Redesigning a nanobody against a Micromonospora VOC protein

The target is a VOC domain-containing protein from Micromonospora, possibly just one domain of it.

Target sequence: MTISNAVTWFEIGTERPDEAQRFYGDLFGWRFTEEGTGETSYRTTEGAGAGIGGAIRGTAGTGPNYAIFYVQVTDVAETCRRAEAAGGKVVVPVKTNPNGLTLAHLLDPAGNHVGVFAPPPAGA

Starting nanobody: QVQLVESGGGLVQAEGSLRLSCLVSGDAFYNSWLGWYRQAPGKQREFVARINPMANTFYADSVRGRFTISKDNSKKTLYLQMGSLQPEDTAVYYCRLSRGGDYWGQGTQVTVSS

The starting design has no reliably predicted way of sitting on the target. Every structure and verdict on binding here comes from computation, with nothing measured. Each round makes replacements in the working design, the best nanobody so far, and is judged against it. Residues are numbered sequentially along each chain, without an antibody numbering scheme.

1. What do Y30R in CDR1 and P53L in CDR2 do together? Result: The pair is predicted to be harmful. With no trustworthy pose before or after, contacts cannot explain why. The starting design stays.

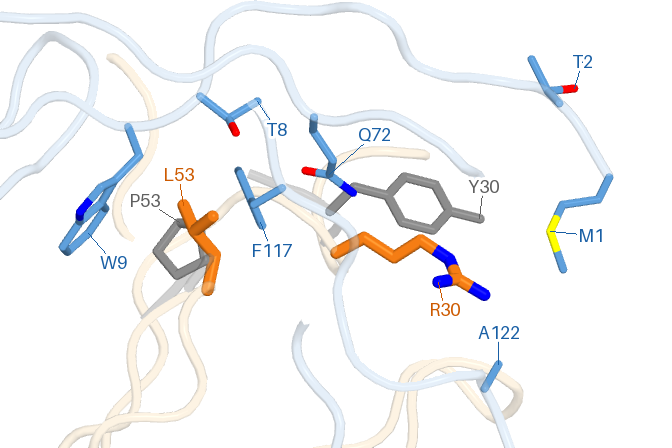
Y30R and P53L with target M1, T8, W9 and F117, with old side chains in gray, new ones in orange and target residues in blue. Each close-up shows one of several predicted models, with close polar atoms joined by dashes; only those that persist from model to model count as bonds in the text.

2. What about M54F in CDR2? Result: This replacement is predicted to be helpful. A credible pose appears, with F54 nestled against target W9, Y42, Y70, L101, L103 and F117. A rigid, greasy ring plausibly suits this cluster of aromatics and leucines. F54 joins the working design.

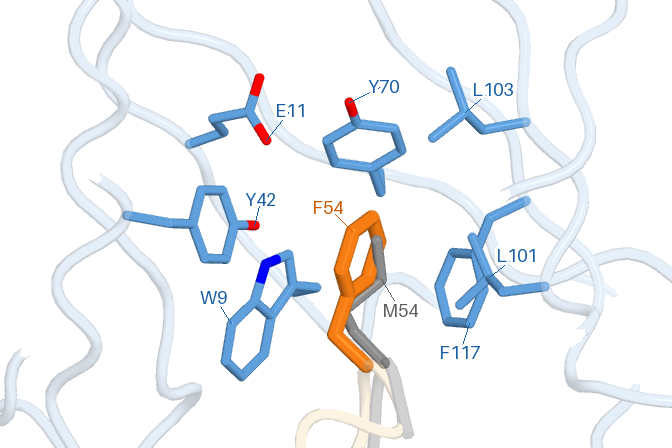
M54F with target W9, Y42, Y70, L101, L103 and F117.

3. How does W33F fare in CDR1? Result: The prediction is that it helps. The smaller ring keeps tryptophan's contacts with target W9, T45 and E46 but leaves T44. Meanwhile, nanobody Y30 reaches target T2, and nanobody R50 forms a salt bridge with target E35. Less bulk may let the loops settle differently. F33 is kept.

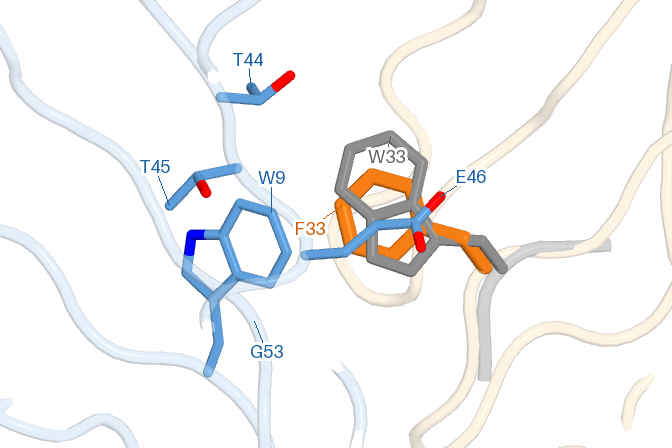
W33F with target W9, T44, T45 and E46.

4. What happens with G100V in CDR3? Result: It is predicted to be very harmful. Valine retains glycine's backbone hydrogen bond to target G49 and adds contact with target A50, while nanobody Y30 loses its hydrogen bond to the target's M1 backbone. The loop may need a shape that glycine adopts more easily. G100 stays.

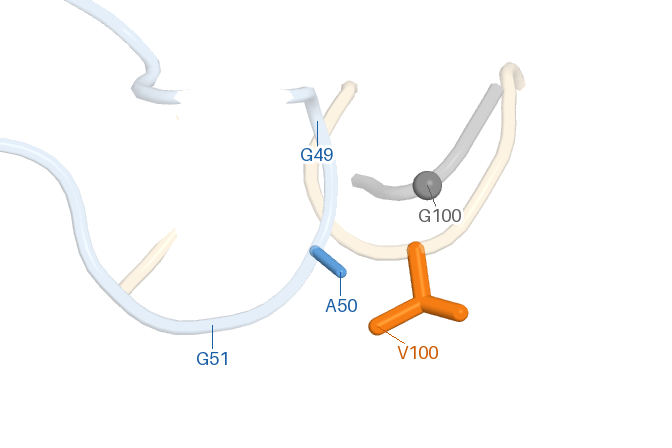
G100V with target G49, A50 and G51.

5. What does Y30P do in CDR1? Result: Proline is predicted to be harmful. Tyrosine hydrogen-bonds to the target's M1 backbone and lies against T2 and I3. Proline keeps only I3, although nanobody F33 picks up target G53. The short ring probably covers too little of the target's N-terminus, and Y30 remains.

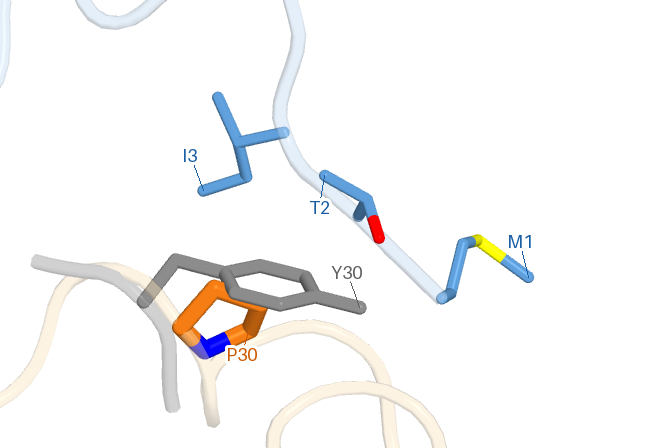
Y30P with target M1, T2 and I3.

6. How does F54M, a reversal in CDR2, turn out? Result: Going back is predicted to be harmful. Methionine still touches target W9, L101 and F117, and its backbone hydrogen-bonds to target N99, but it misses Y42, Y70 and L103. The flexible chain seems to fill the cluster less completely, so F54 is retained.

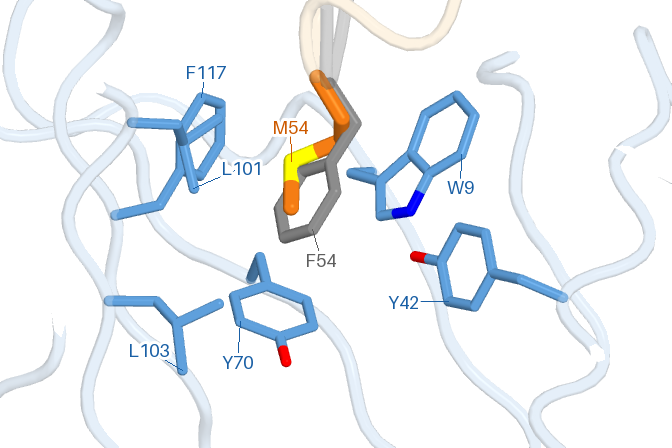
F54M with target W9, Y42, Y70, L101, L103 and F117.

7. What comes of R50F in CDR2? Result: A strongly harmful effect is predicted. Both side chains rest against target T33, but phenylalanine gives up arginine's hydrogen bond to it and the salt bridge with target E35. Losing a charge partner for that glutamate is a likely cost. R50 stays.

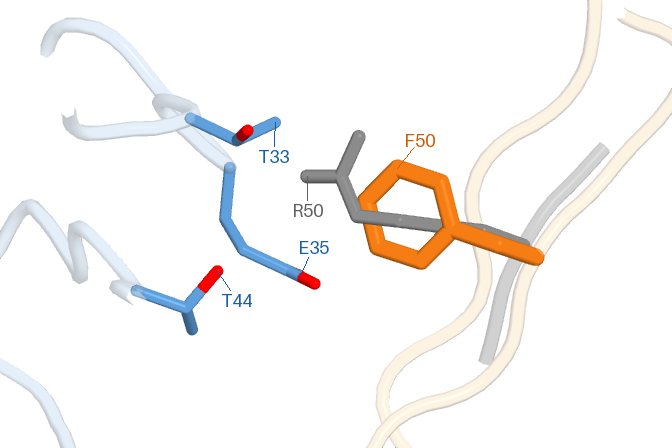
R50F with target T33, E35 and T44.

8. What about G100F in CDR3? Result: This is predicted to be very harmful. The ring meets target A50 and G51, and nanobody F33 gains target G53, but glycine's backbone bond to target G49 disappears. Valine keeps that bond and also fares badly, suggesting that the shared problem is bulk or lost flexibility. Glycine remains.

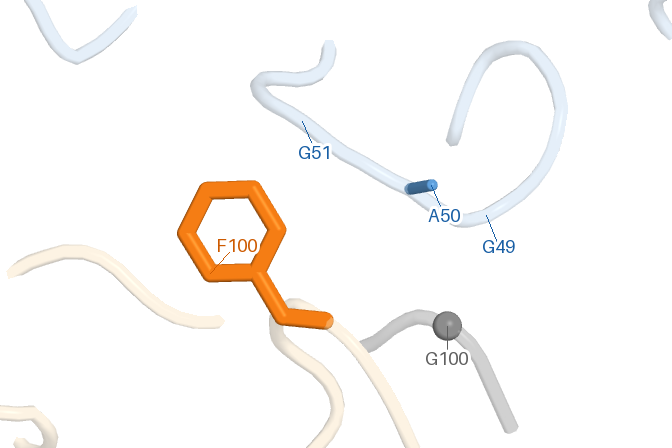
G100F with target G49, A50 and G51.

9. How does Y30H perform in CDR1? Result: Histidine comes out as harmful in the prediction. It abandons tyrosine's contacts with target M1, T2 and I3 and only grazes T8 and Q72. Nanobody R50 also loses its hydrogen bond to target T33, and nanobody R96 its salt bridge with target E46, so the disturbance appears to spread. Y30 is kept.

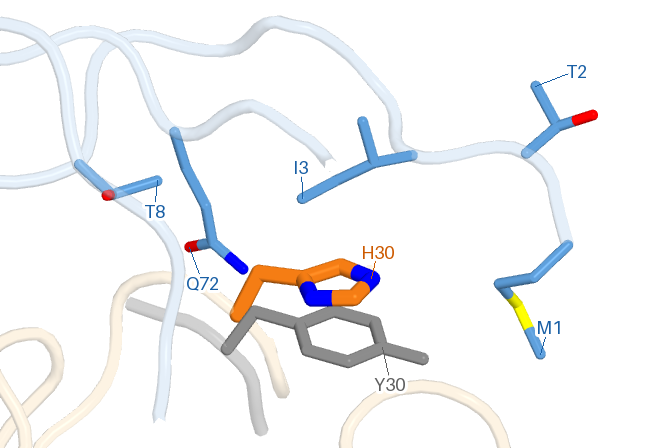
Y30H with target M1, T2, I3, T8 and Q72.

10. What does F58L do in CDR2? Result: Leucine is predicted to be helpful. It merely brushes target T33, where phenylalanine sits snugly, and two hydrogen bonds vanish: nanobody Y30 to target M1, and nanobody R50 to target T33. These losses do not explain the gain, but they suggest neither bond is essential. L58 enters the working design.

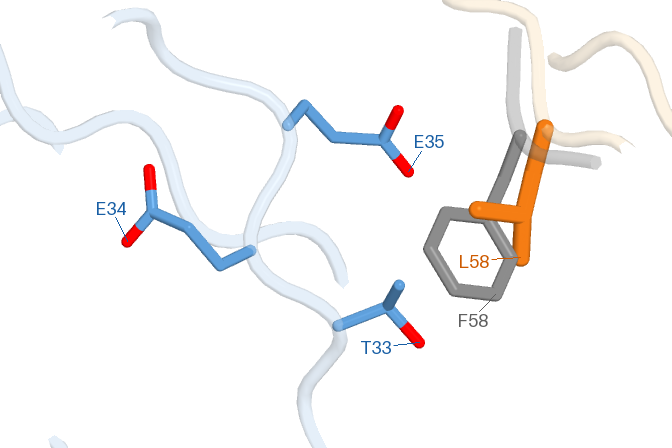
F58L with target T33, E34 and E35.

11. What happens with N52W in CDR2? Result: The replacement is predicted to be severely harmful. Asparagine lies against target W9, whereas with tryptophan the nanobody no longer has a dependable pose. There may be no room for a double ring so close to the hydrophobic cluster. N52 stays.

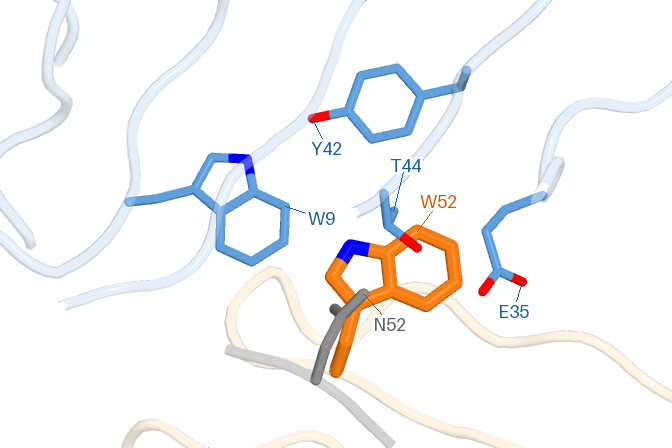
N52W with target W9, E35, Y42 and T44.

12. How do F33W in CDR1 and T57V in CDR2 fare together? Result: They are predicted to be harmless, leaving things about level. Tryptophan adds target T44 to phenylalanine's contacts with W9, T45 and E46, while valine, like threonine, only skims target E35. Since round 3 favors phenylalanine, the replacements may offset each other, or the preference may depend on context. Neither is adopted.

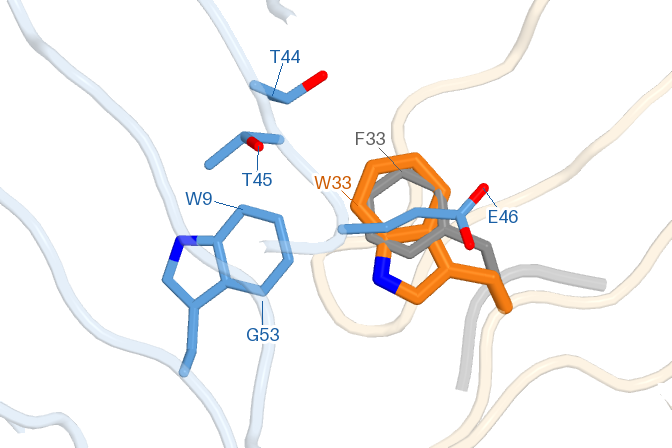
F33W with target W9, T44, T45 and E46.

13. What about Y30Q in CDR1? Result: Glutamine is predicted to be harmful. It trades tyrosine's contact with target I3 for packing and a hydrogen bond with target Q72. That polar contact apparently cannot make up for a large ring against isoleucine. Y30 remains.

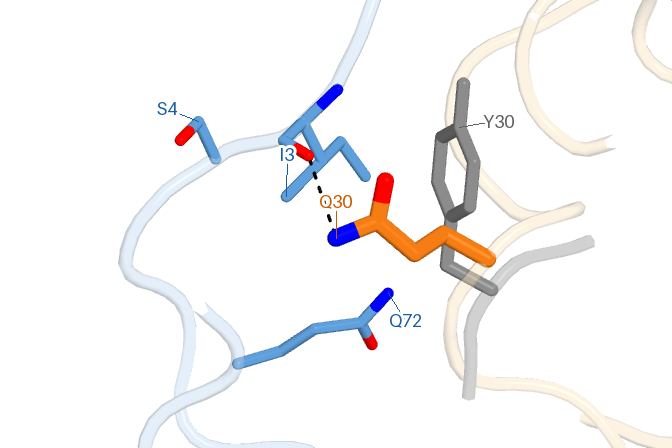
Y30Q with target I3, S4 and Q72.

14. What comes of pairing N31S in CDR1 with S98G in CDR3? Result: Together they are predicted to be helpful. S31 touches target T8, as asparagine does. G98 gives up serine's hydrogen bond to target E46 and hardly reaches it, while nanobody F33 gains target T44. Smaller residues may allow a closer fit, but neither can be credited alone. Both are carried forward.

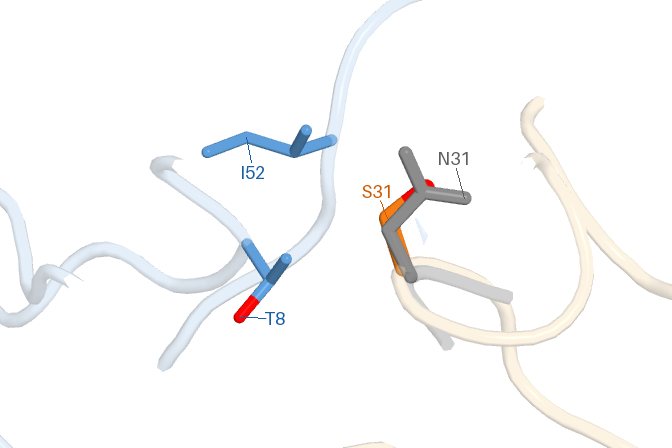
N31S with target T8 and I52.

15. What do R96Y and R99D do in CDR3? Result: The combination is predicted to be very harmful. Y96 makes no lasting target contact, forfeiting arginine's salt bridge with target E46. D99 loses arginine's packing on target A50 and its hydrogen bonds to the A50 and G51 backbone. It instead lies against target E46, making a backbone hydrogen bond but bringing two negative charges together. Nanobody F33 also loses target T44. Charge mismatch is a plausible cause, though the blame cannot be divided. Both arginines stay.

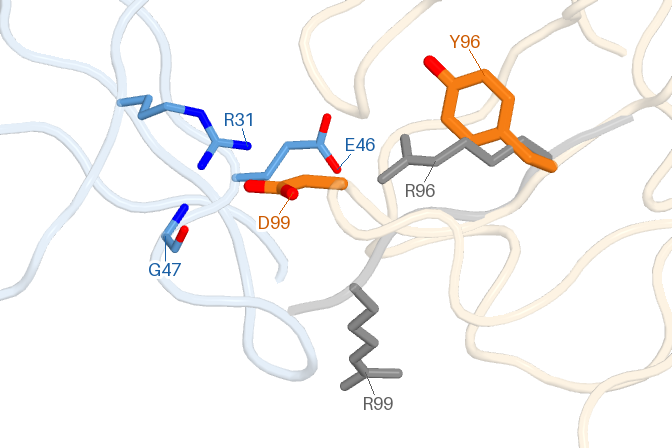
R96Y and R99D with target R31, E46 and G47, with the old nanobody laid onto the new pose.

16. How do Y30H in CDR1 and R50K in CDR2 turn out? Result: The prediction finds the pair harmful. H30 leaves target I3 and only glances off T2, T8 and Q72. K50 keeps the positive charge but hydrogen-bonds to target T33 instead of pairing with E35. Histidine alone is unfavorable in round 9, so lysine's own effect is uncertain. Neither is kept.

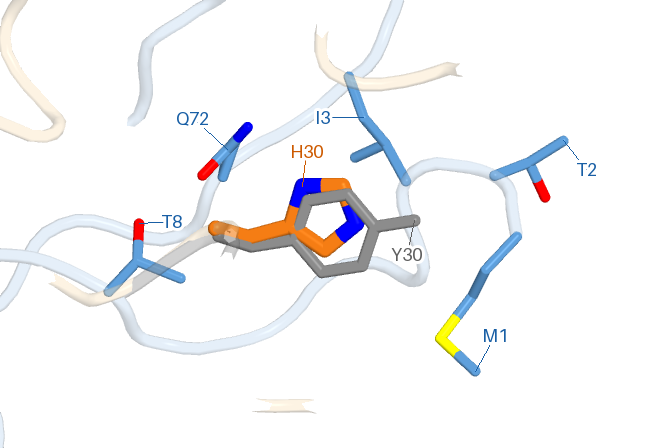
Y30H with target M1, T2, I3, T8 and Q72.

The best design overall comes from round 14 and carries N31S, W33F, M54F, F58L and S98G. It has a confidently modelled interface and is predicted to be far better than the start.

Final nanobody: QVQLVESGGGLVQAEGSLRLSCLVSGDAFYSSFLGWYRQAPGKQREFVARINPFANTLYADSVRGRFTISKDNSKKTLYLQMGSLQPEDTAVYYCRLGRGGDYWGQGTQVTVSS

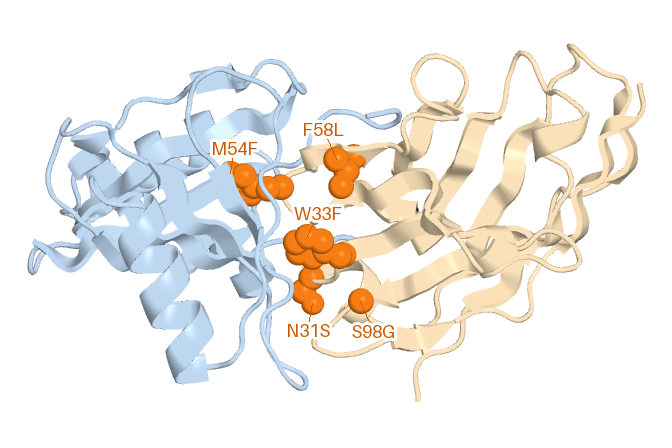
The final complex, with the target in pale blue, the nanobody in pale orange and side chains that differ from the start as orange spheres.

So what does this target want? The predictions favor an aromatic anchor at nanobody position 54, where phenylalanine meets target W9, Y42, Y70, L101, L103 and F117. Nanobody N52, P53 and F33 also gather around target W9, while the backbone at nanobody positions 54 and 55 hydrogen-bonds to target N99. Phenylalanine has the edge at nanobody position 33, though tryptophan is tolerated alongside V57. Nanobody Y30, against target I3, outperforms every alternative tried.

Around that core, the predictions favor arginines: nanobody R50 for target E35, R96 for target E46, and R99 for the target's A50 and G51 backbone, with the last two tested only together. They also prefer modest side chains at several nanobody positions, namely asparagine at 52, leucine at 58, glycine at 100, and S31 paired with G98. They argue against bulk at 52 or 100, giving up the salt bridges, and placing a negative charge beside target E46.